The target is a DUF503 domain-containing protein from Planctomycetota.

Target sequence: MNLEFYKSNDTVIGIVNIRLVIRSANTLKDKRRIIKSLKDRIKNNFNVSIAETGSLDHCQYSQIGIAMVGNDNRYVNSVLSNLINLIRCANSVELVDYKLEFV

Starting antibody Fv: VH: QVQLQQSGPRLVRPSQTLSLTCAISGDSVSSPFSLWSWIRQSPSRGLEWLGRTYPFLGPSNDYAVSVKSRITVNPDTSRNQFTLQLNSVTPEDTALYYCARLGQEGGVVTLAFFYWGQGTLVTVSS VL: QSALTQPASVSGSPGQSITISCTGTSSDLRSLNQLSWYQQHPDKAPKVLLYEVSNRPSGVSSRFSGSKSGNTASLTISGLQAEDQADYHCSSFGSGGKPVFGGGTKLTVL

Here is the predicted structure of the unmutated complex.
């Protein structure tokens, strides 16, 4: 059995952790509506898994985790980087920072 | 091979509505990777971004504060185009109007306008 | 008053290098890391020269280069040629992710 074949596993997982400010939200309900809309649009247009992972009870902050499975780090990086650039242009949220890494 | 073709009147009287159309080929107005903008240029203000439609990430369009009360930008998916309506125009709205696309170039979303319409010089005069 | 300040004009002789600055002057500006440069000849639409400060699109000469230091981005044109005579605009993003353009710089080739 060739162990080198199994060690060359082509499955990669890209993860981006995003921190957002929602300056237009005045209530927690406002924030949750905005974040749900953002998550739904991303999920419907990108092959990713997405969840709010922090600041769940804060009316103006949110932490979002996004994961993508692929077979090529460059391609996964390209998709996640494009998604970050699209978020930079959204008017309902402001990107504070993000961290993109591979598992 | 994205191309933007503008149409609309070149002379508009004060207090009327300026309406321009930008027809898109080689892309879709509803693409999640594209933001569709109107930008104008005048000697006194240079290039001035007016607004955009971004059907993917927003329930509403996004407009420059200076024109927000008078402007509407609408996508039209059936005709693959988007429009500018600027109400209550004055001679200060005389400018060269461009439509422009910010989005994917070579598979990468770049934050730059790579595709522009041919421009429409609109004069607002009585 | 633009949130991005450019010199109104610059000039140079053929073969020289020139630099055009673009300085962010407003707290409403986001990062200049997404700054782009456009070249515009008379009666033509602007054309992207650089995006993300220093990236050149395919078909743009390597004589055009970009850099950033603090709140100032710079476009450098080396080996100046007559066809470089044009208007140059920088652009970045303000509050709400809205595009902002600099006032423009007229380059004259002497």
């Amino acid at each position: 059995m060739n162990l080198e074949f199994y060690k060359s596993n082509d499955t990669v997982i890209g993860i981006v952790n995003i921190r957002l400010v929602i300056r237009s939200a005045n209530t927690l309900k406002d924030k949750r509506r905005i974040i749900k809309s953002l998550k739904d649009r991303i999920k419907n247009n990108f092959n990713v898994s997405i969840a709010e992972t922090g600041s769940l009870d804060h009316c103006q902050y949110s932490q979002i985790g996004i994961a993508m499975v692929g077979n090529d780090n460059r391609y996964v990086n390209s998709v996640l980087s494009n998604l970050i650039n699209l978020i930079r242009c959204a008017n309902s949220v402001e990107l504070v920072d993000y961290k993109l890494e591979f598992v | 091979q994205v191309q933007l073709q503008q149409s609309g009147p070149r002379l508009v009287r004060p207090s009327q509505t300026l309406s321009l159309t930008c027809a898109i080929s080689g892309d879709s107005v509803s693409s999640p990777f594209s933001l569709w903008s109107w930008i104008r240029q005048s000697p006194s203000r240079g290039l001035e971004w007016l607004g955009r439609t971004y059907p993917f990430l927003g329930p509403s369009n996004d407009y420059a504060v200076s024109v927000k009360s008078r402007i509407t930008v609408n996508p039209d998916t059936s005709r693959n185009q988007f429009t500018l309506q600027l109400n209550s125009v004055t001679p200060e709205d005389t400018a060269l109007y461009y439509c422009a696309r910010l989005g994917q170039e070579g598979g990468v979303v770049t934050l730059a306008f790579f595709y522009w319409g041919q421009g429409t010089l609109v004069t607002v005069s009585s | 008053q633009s949130a991005l300040t450019q010199p109104a004009s610059v000039s140079g002789s053929p073969g020289q290098s020139i630099t055009i600055s673009c300085t962010g002057t407003s707290s409403d500006l986001r990062s200049l890391n997404q700054l782009s440069w456009y070249q515009q000849h008379p009666d033509k639409a602007p054309k992207v020269l650089l995006y993300e400060v220093s990236n050149r699109p395919s078909g743009v000469s390597s004589r055009f280069s970009g850099s950033k230091s603090g709140n100032t981005a710079s476009l450098t044109i080396s080996g100046l040629q007559a066809e470089d005579q044009a208007d140059y605009h920088c652009s970045s993003f303000g509050s709400g992710g809205k595009p902002v353009f600099g006032g423009g710089t007229k380059l004259t080739v002497l």

All structures and outcomes here are computed predictions, not laboratory measurements.

The first design combines H:Phe56Tyr, H:Val109Leu and L:Gly96His (H: and L: mark the antibody's heavy and light chains, each numbered sequentially; target residues have no prefix). H:Phe56 rests against Arg41, Ile42, Asn45, Phe46 and Leu86, H:Val109 touches Leu86 and makes backbone hydrogen bonds to Asn82 and Asn85, and L:Gly96 grazes the Cys89–Asn91 stretch. Predicted affinity is lower than at the start. No reliable pose emerges, and no single replacement can be blamed.

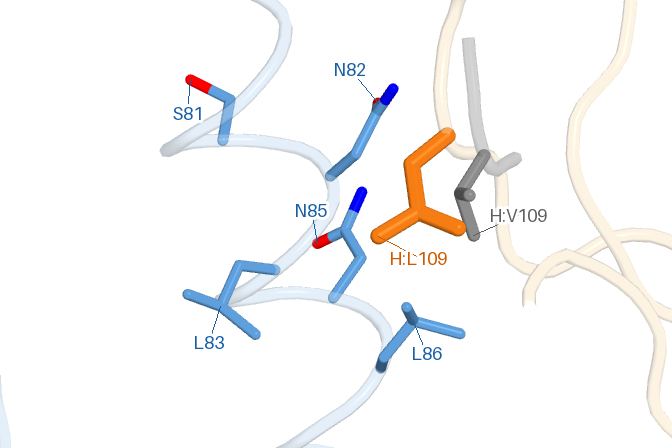
H:Val109Leu overlaid on the starting pose near Asn82, Asn85 and Leu86, with the old side chain gray, the new one orange and target residues blue. These views use one predicted model apiece and draw its polar contacts as dashes; the description keeps to bonds found in a majority of the models.

H:Gly107Leu adds a side chain where the backbone hydrogen-bonds to Asn82. The design scores below the start, and its placement is uncertain. This loop may need glycine's small size or flexibility.

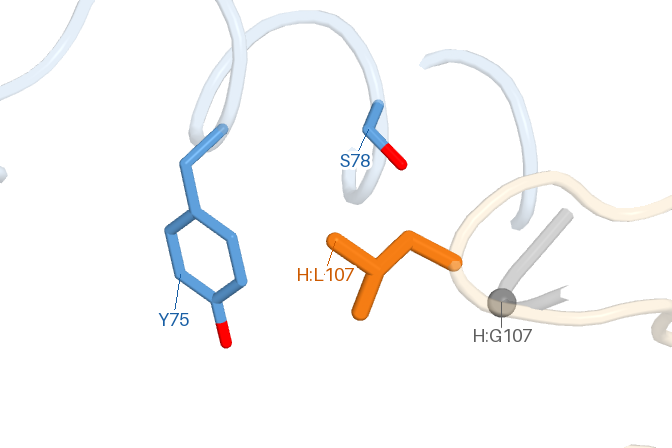
H:Gly107Leu overlaid on the starting pose, with target Tyr75 and Ser78.

H:Gly107Tyr changes the same glycine, alongside H:Phe33Leu at a ring that touches Phe46. The pair is predicted to bind more weakly. No dependable contacts are available, though bulk at H:107 is again a suspect.

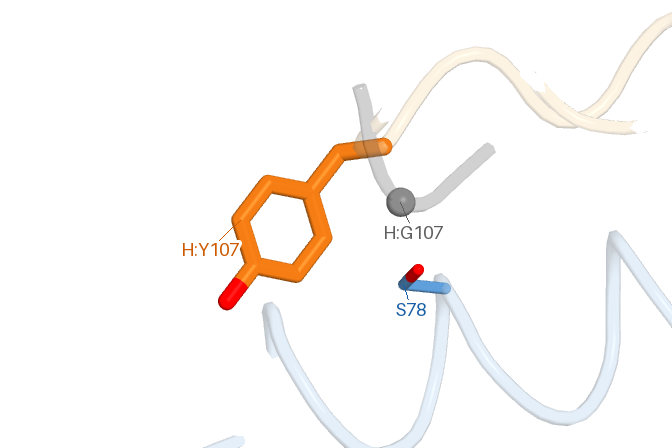
H:Gly107Tyr overlaid on the starting pose, with target Ser78.

L:Phe93Leu shrinks a side chain that only brushes Cys89. It underperforms the start in silico and yields no trustworthy pose. So faint a contact does not explain the drop.

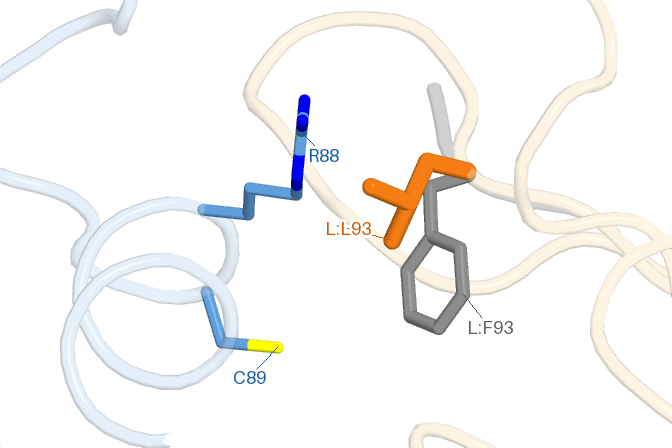
L:Phe93Leu overlaid on the starting pose, with target Arg88 and Cys89.

Next come H:Pro32His, at a contact with Asn45, and H:Val109Tyr, at the valine lying against Asn82, Asn85 and Leu86. Together they are predicted to diminish binding. The pose is unresolved, but tyrosine may be too large to sit so close to the target helix.

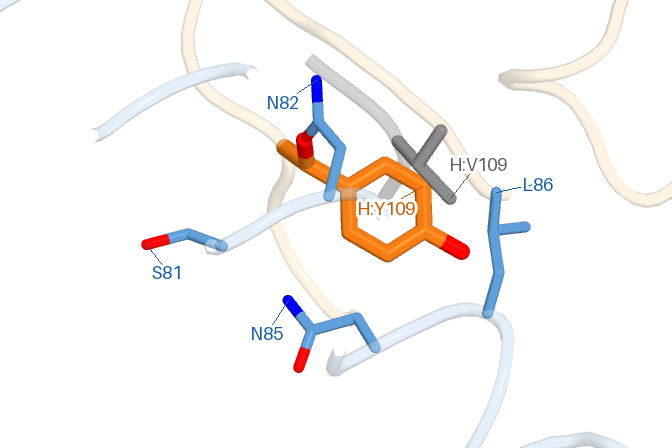
H:Val109Tyr beside target Asn82, Asn85 and Leu86.

H:Gln104Glu puts a negative charge on a residue that just reaches Asn82. Predicted affinity is lower, with no settled pose. Since the shape hardly changes, the charge or the loss of a hydrogen-bond donor is the likely cause.

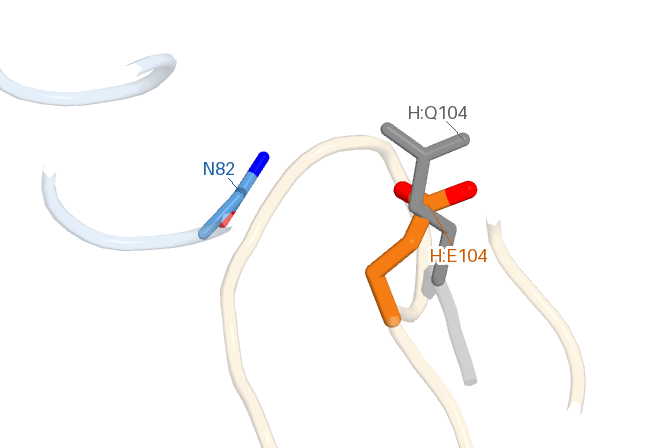
H:Gln104Glu overlaid on the starting pose, with target Asn82.

H:Arg52Val, H:Tyr54Trp and H:Pro59Gln all fall in CDR-H2. The arginine hydrogen-bonds to the Cys89 backbone, the tyrosine leans on Leu86, and the proline skims Arg41. This design scores below the start and cannot be placed reliably. Valine cannot make arginine's hydrogen bond, which is one possible reason.

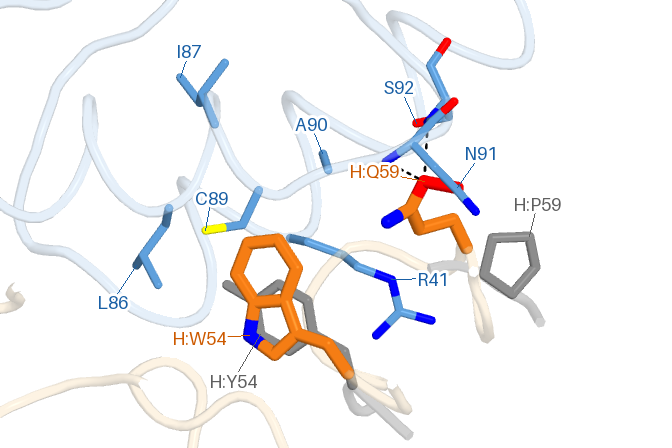
H:Tyr54Trp and H:Pro59Gln with target Arg41, Leu86, Cys89 and Asn91.

H:Pro55Arg, at a position with no consistent target contact, is paired with L:Phe93Leu, at the ring that brushes Cys89. Predicted affinity is far higher, making this the best design so far. L:Leu93 now lies against Arg88, H:Phe33 reaches Leu86 as H:Tyr54 leaves it, and L:Arg30 meets Glu94. Because L:Phe93Leu alone scores below the start, H:Arg55 makes the difference in this pairing. It has no lasting target contact either, so it may act by letting CDR-H2 change shape once the rigid proline is gone. Both replacements carry forward.

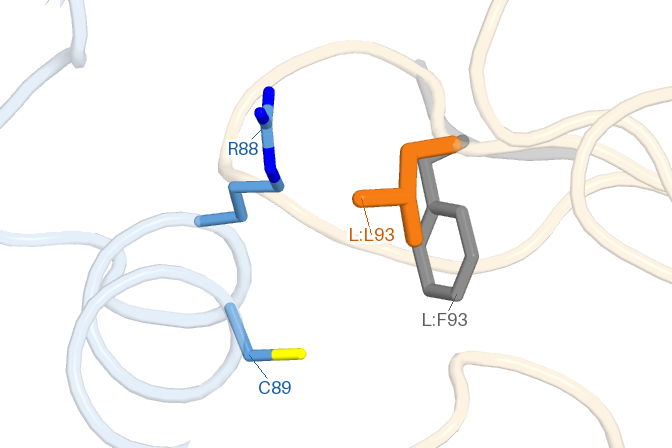
L:Phe93Leu beside target Arg88 and Cys89.

The next design adds H:Leu57Lys and L:Gly97Asn. H:Leu57 touches Leu38, Arg41 and Ala90, with a backbone hydrogen bond to Arg41, while L:Gly97 grazes Arg88 through Ala90. The result is predicted to bind much more weakly than the best design so far. In a different pose, H:Lys57 has no stable contact, while L:Asn97 hydrogen-bonds to the backbones of Arg88, Val93 and Leu95. Those bonds apparently cannot offset losing the leucine's hydrophobic fit, though the two effects are not separated.

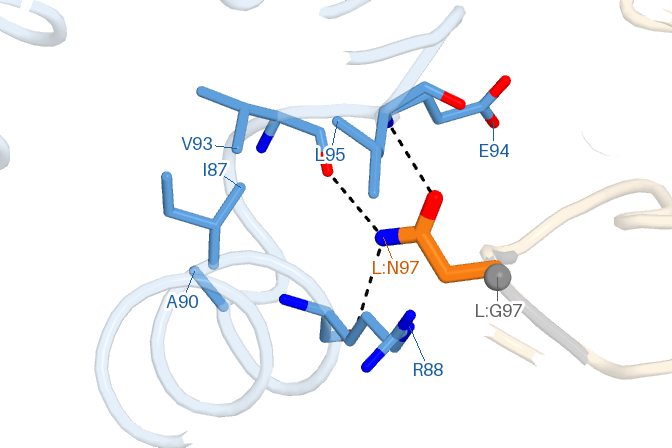
L:Gly97Asn near target Arg88, Val93 and Leu95, with the earlier binder overlaid on the new pose.

H:Tyr54Asp replaces a ring that now only skirts Cys89 and Asn91. It is predicted to diminish binding. The aspartate finds no steady partner, and H:Leu57 stops packing against Arg41, although H:Phe33 picks up Asn82. The ring may help position its loop despite touching little.

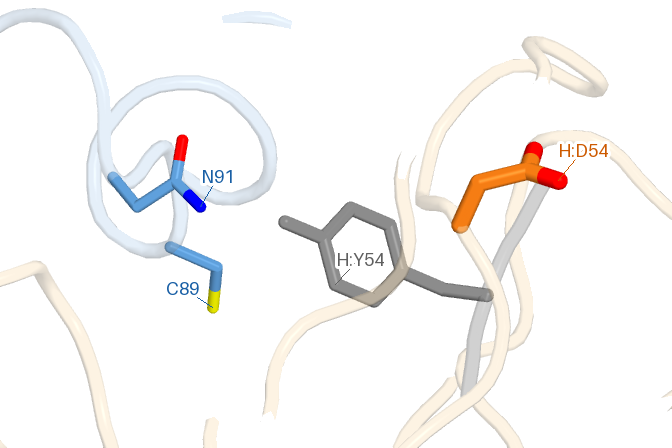
H:Tyr54Asp with target Cys89 and Asn91.

H:Leu57Asp changes only the leucine nestled against Leu38, Arg41 and Ala90. Predicted affinity is far lower, and no reliable pose remains. An acid near Arg41 might look attractive, but this spot seems to need nonpolar packing more than an opposite charge.

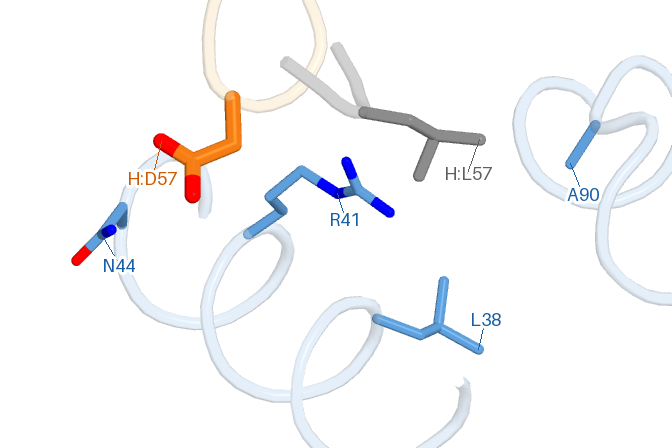
H:Leu57Asp overlaid on the earlier pose, with target Leu38, Arg41 and Ala90.

H:Phe56Trp, H:Val109Gln and L:Gly97Gln arrive together. H:Phe56 sits among Ile42, Phe46, Leu83 and Leu86, H:Val109 holds Asn82, Asn85 and Leu86, and L:Gly97 lightly touches Arg88 through Ala90. The design scores far below the best design so far, with its placement uncertain. Tryptophan could crowd the hydrophobic patch, or glutamine could be too long for valine's place.

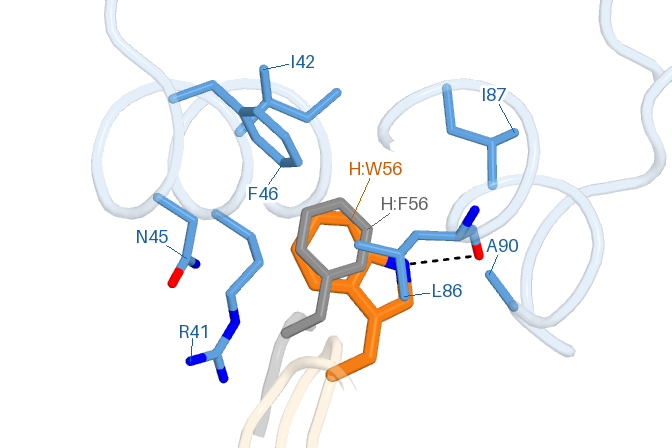
H:Phe56Trp among target Ile42, Phe46, Leu86 and Ile87.

H:Leu35Phe enlarges a side chain that contacts Cys89. It is predicted to boost binding and is kept. The ring spans both Leu86 and Cys89, probably filling space that leucine leaves open. Nearby, H:Tyr54 gains Ala90 and a hydrogen bond to the Asn91 backbone, H:Phe56 trades Phe46 for Ile87, and H:Leu57 loses its packing with Arg41 and Ala90.

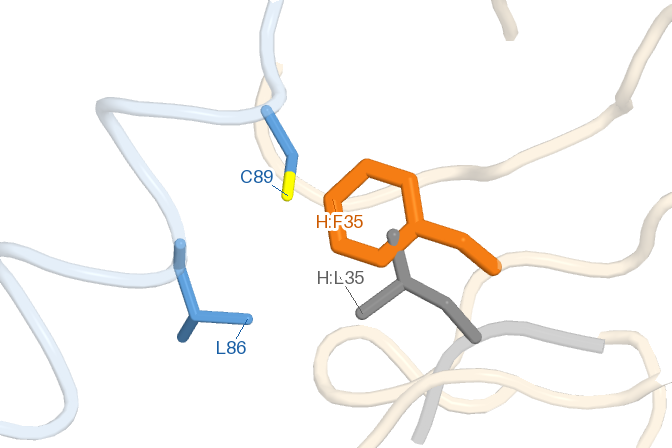
H:Leu35Phe beside target Leu86 and Cys89.

H:Ser31Asn, H:Pro32Ile and H:Phe33Glu rewrite part of CDR-H1. The serine has no regular contact, the proline touches Asn45, and the phenylalanine lies against Phe46 and Leu86. This design outperforms the best design so far in silico, and all three replacements carry forward. H:Asn31 still has no steady partner, H:Ile32 covers Asn45 and Phe46, and H:Glu33 keeps both of the ring's contacts. H:Phe56 adds Phe46 and Ala90, and H:Tyr54 bonds further to Asn91. Better coverage of Phe46 may explain the gain, but no one replacement can take the credit.

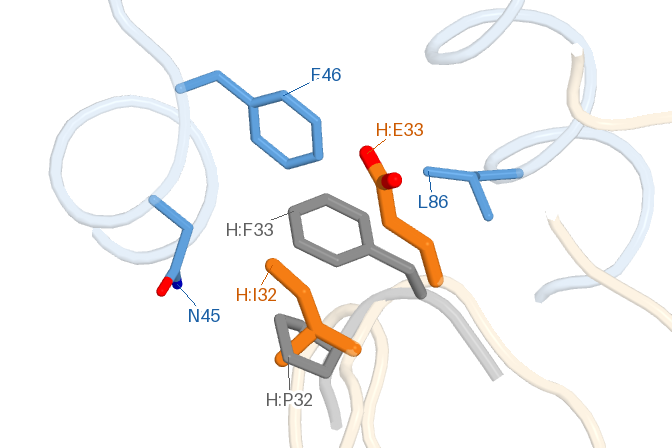
H:Pro32Ile and H:Phe33Glu with target Asn45, Phe46 and Leu86.

H:Tyr54Leu is then combined with H:Leu57Asp. The tyrosine rests on Ala90 and hydrogen-bonds to Asn91, while H:Leu57 now meets Leu38, Arg41 and Ile42. The design is predicted to bind far more weakly. The pose shifts: H:Leu54 has no stable contact, H:Asp57 moves to hydrogen-bond with Asn91 and Ser92, and H:Phe56 leaves Phe46 and Leu83. New polar bonds again seem a poor exchange for hydrophobic packing.

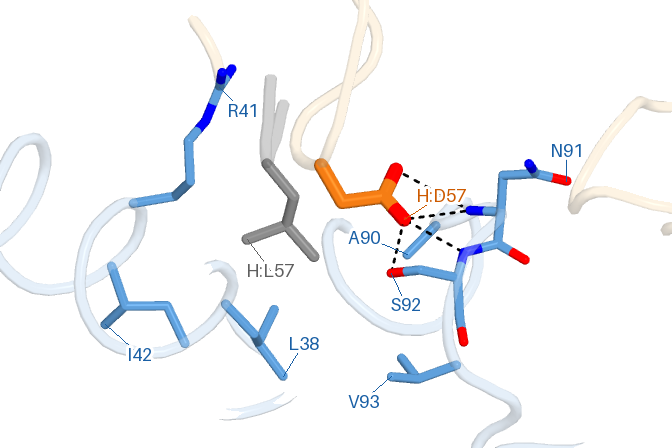
H:Leu57Asp with target Leu38, Arg41, Ile42, Asn91 and Ser92.

Another design pairs H:Ile32Asn, at the contact with Asn45 and Phe46, with H:Leu57Asp, at the contact with Leu38, Arg41 and Ile42. It underperforms by a wide margin in silico. In a shifted pose, H:Asn32 only grazes the target, H:Asp57 touches Arg41 and makes a backbone hydrogen bond to Asn45, and H:Glu33 loses Phe46 and Leu86. The aspartate, already costly alone, could account for much of the drop.

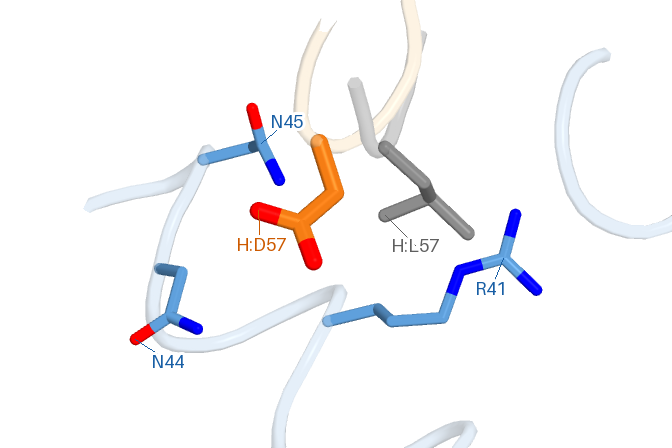
H:Leu57Asp near target Arg41, Asn44 and Asn45, with the earlier binder overlaid on the new pose.

The best design overall carries H:Ser31Asn, H:Pro32Ile, H:Phe33Glu, H:Leu35Phe, H:Pro55Arg and L:Phe93Leu, and is predicted to bind far more tightly than the start, with a confidently modelled interface.

Final sequence: VH: QVQLQQSGPRLVRPSQTLSLTCAISGDSVSNIESFWSWIRQSPSRGLEWLGRTYRFLGPSNDYAVSVKSRITVNPDTSRNQFTLQLNSVTPEDTALYYCARLGQEGGVVTLAFFYWGQGTLVTVSS VL: QSALTQPASVSGSPGQSITISCTGTSSDLRSLNQLSWYQQHPDKAPKVLLYEVSNRPSGVSSRFSGSKSGNTASLTISGLQAEDQADYHCSSLGSGGKPVFGGGTKLTVL

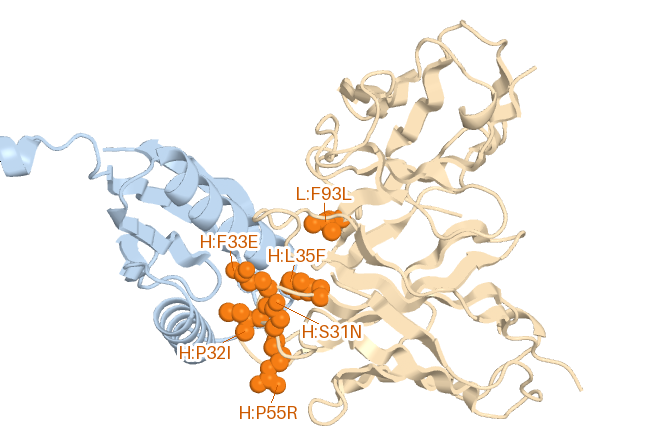
The final complex, with the target pale blue, the binder pale orange and side chains that differ from the start as orange spheres.

Against this target, the predictions favor nonpolar coverage of the helices and neighboring Phe46. That means leucine at H:57 against Leu38, Arg41 and Ile42, phenylalanine at H:56 among Phe46, Leu83, Leu86 and Ile87, and phenylalanine at H:35 over Leu86 and Cys89. H:Ile32 and H:Glu33 are favored as part of a group, as is L:Leu93 against Arg88 when accompanied by H:Arg55.

Polar contacts surround this core. H:Arg52 hydrogen-bonds to the Cys89 backbone, H:Tyr54, H:Asn61 and H:Asp62 bond to Asn91, and L:Arg30 forms a salt bridge with Glu94, though it also sits near the like-charged Arg23. Small H:Gly107 and H:Val109 offer their backbones to Asn82, and the valine also to Asn85.

The predictions argue against charge at H:57, especially aspartate, against acids at H:54 or H:104, and against bulk at H:107. Larger residues at H:56 and H:109 also look unfavorable, although they appear only in combination with other replacements.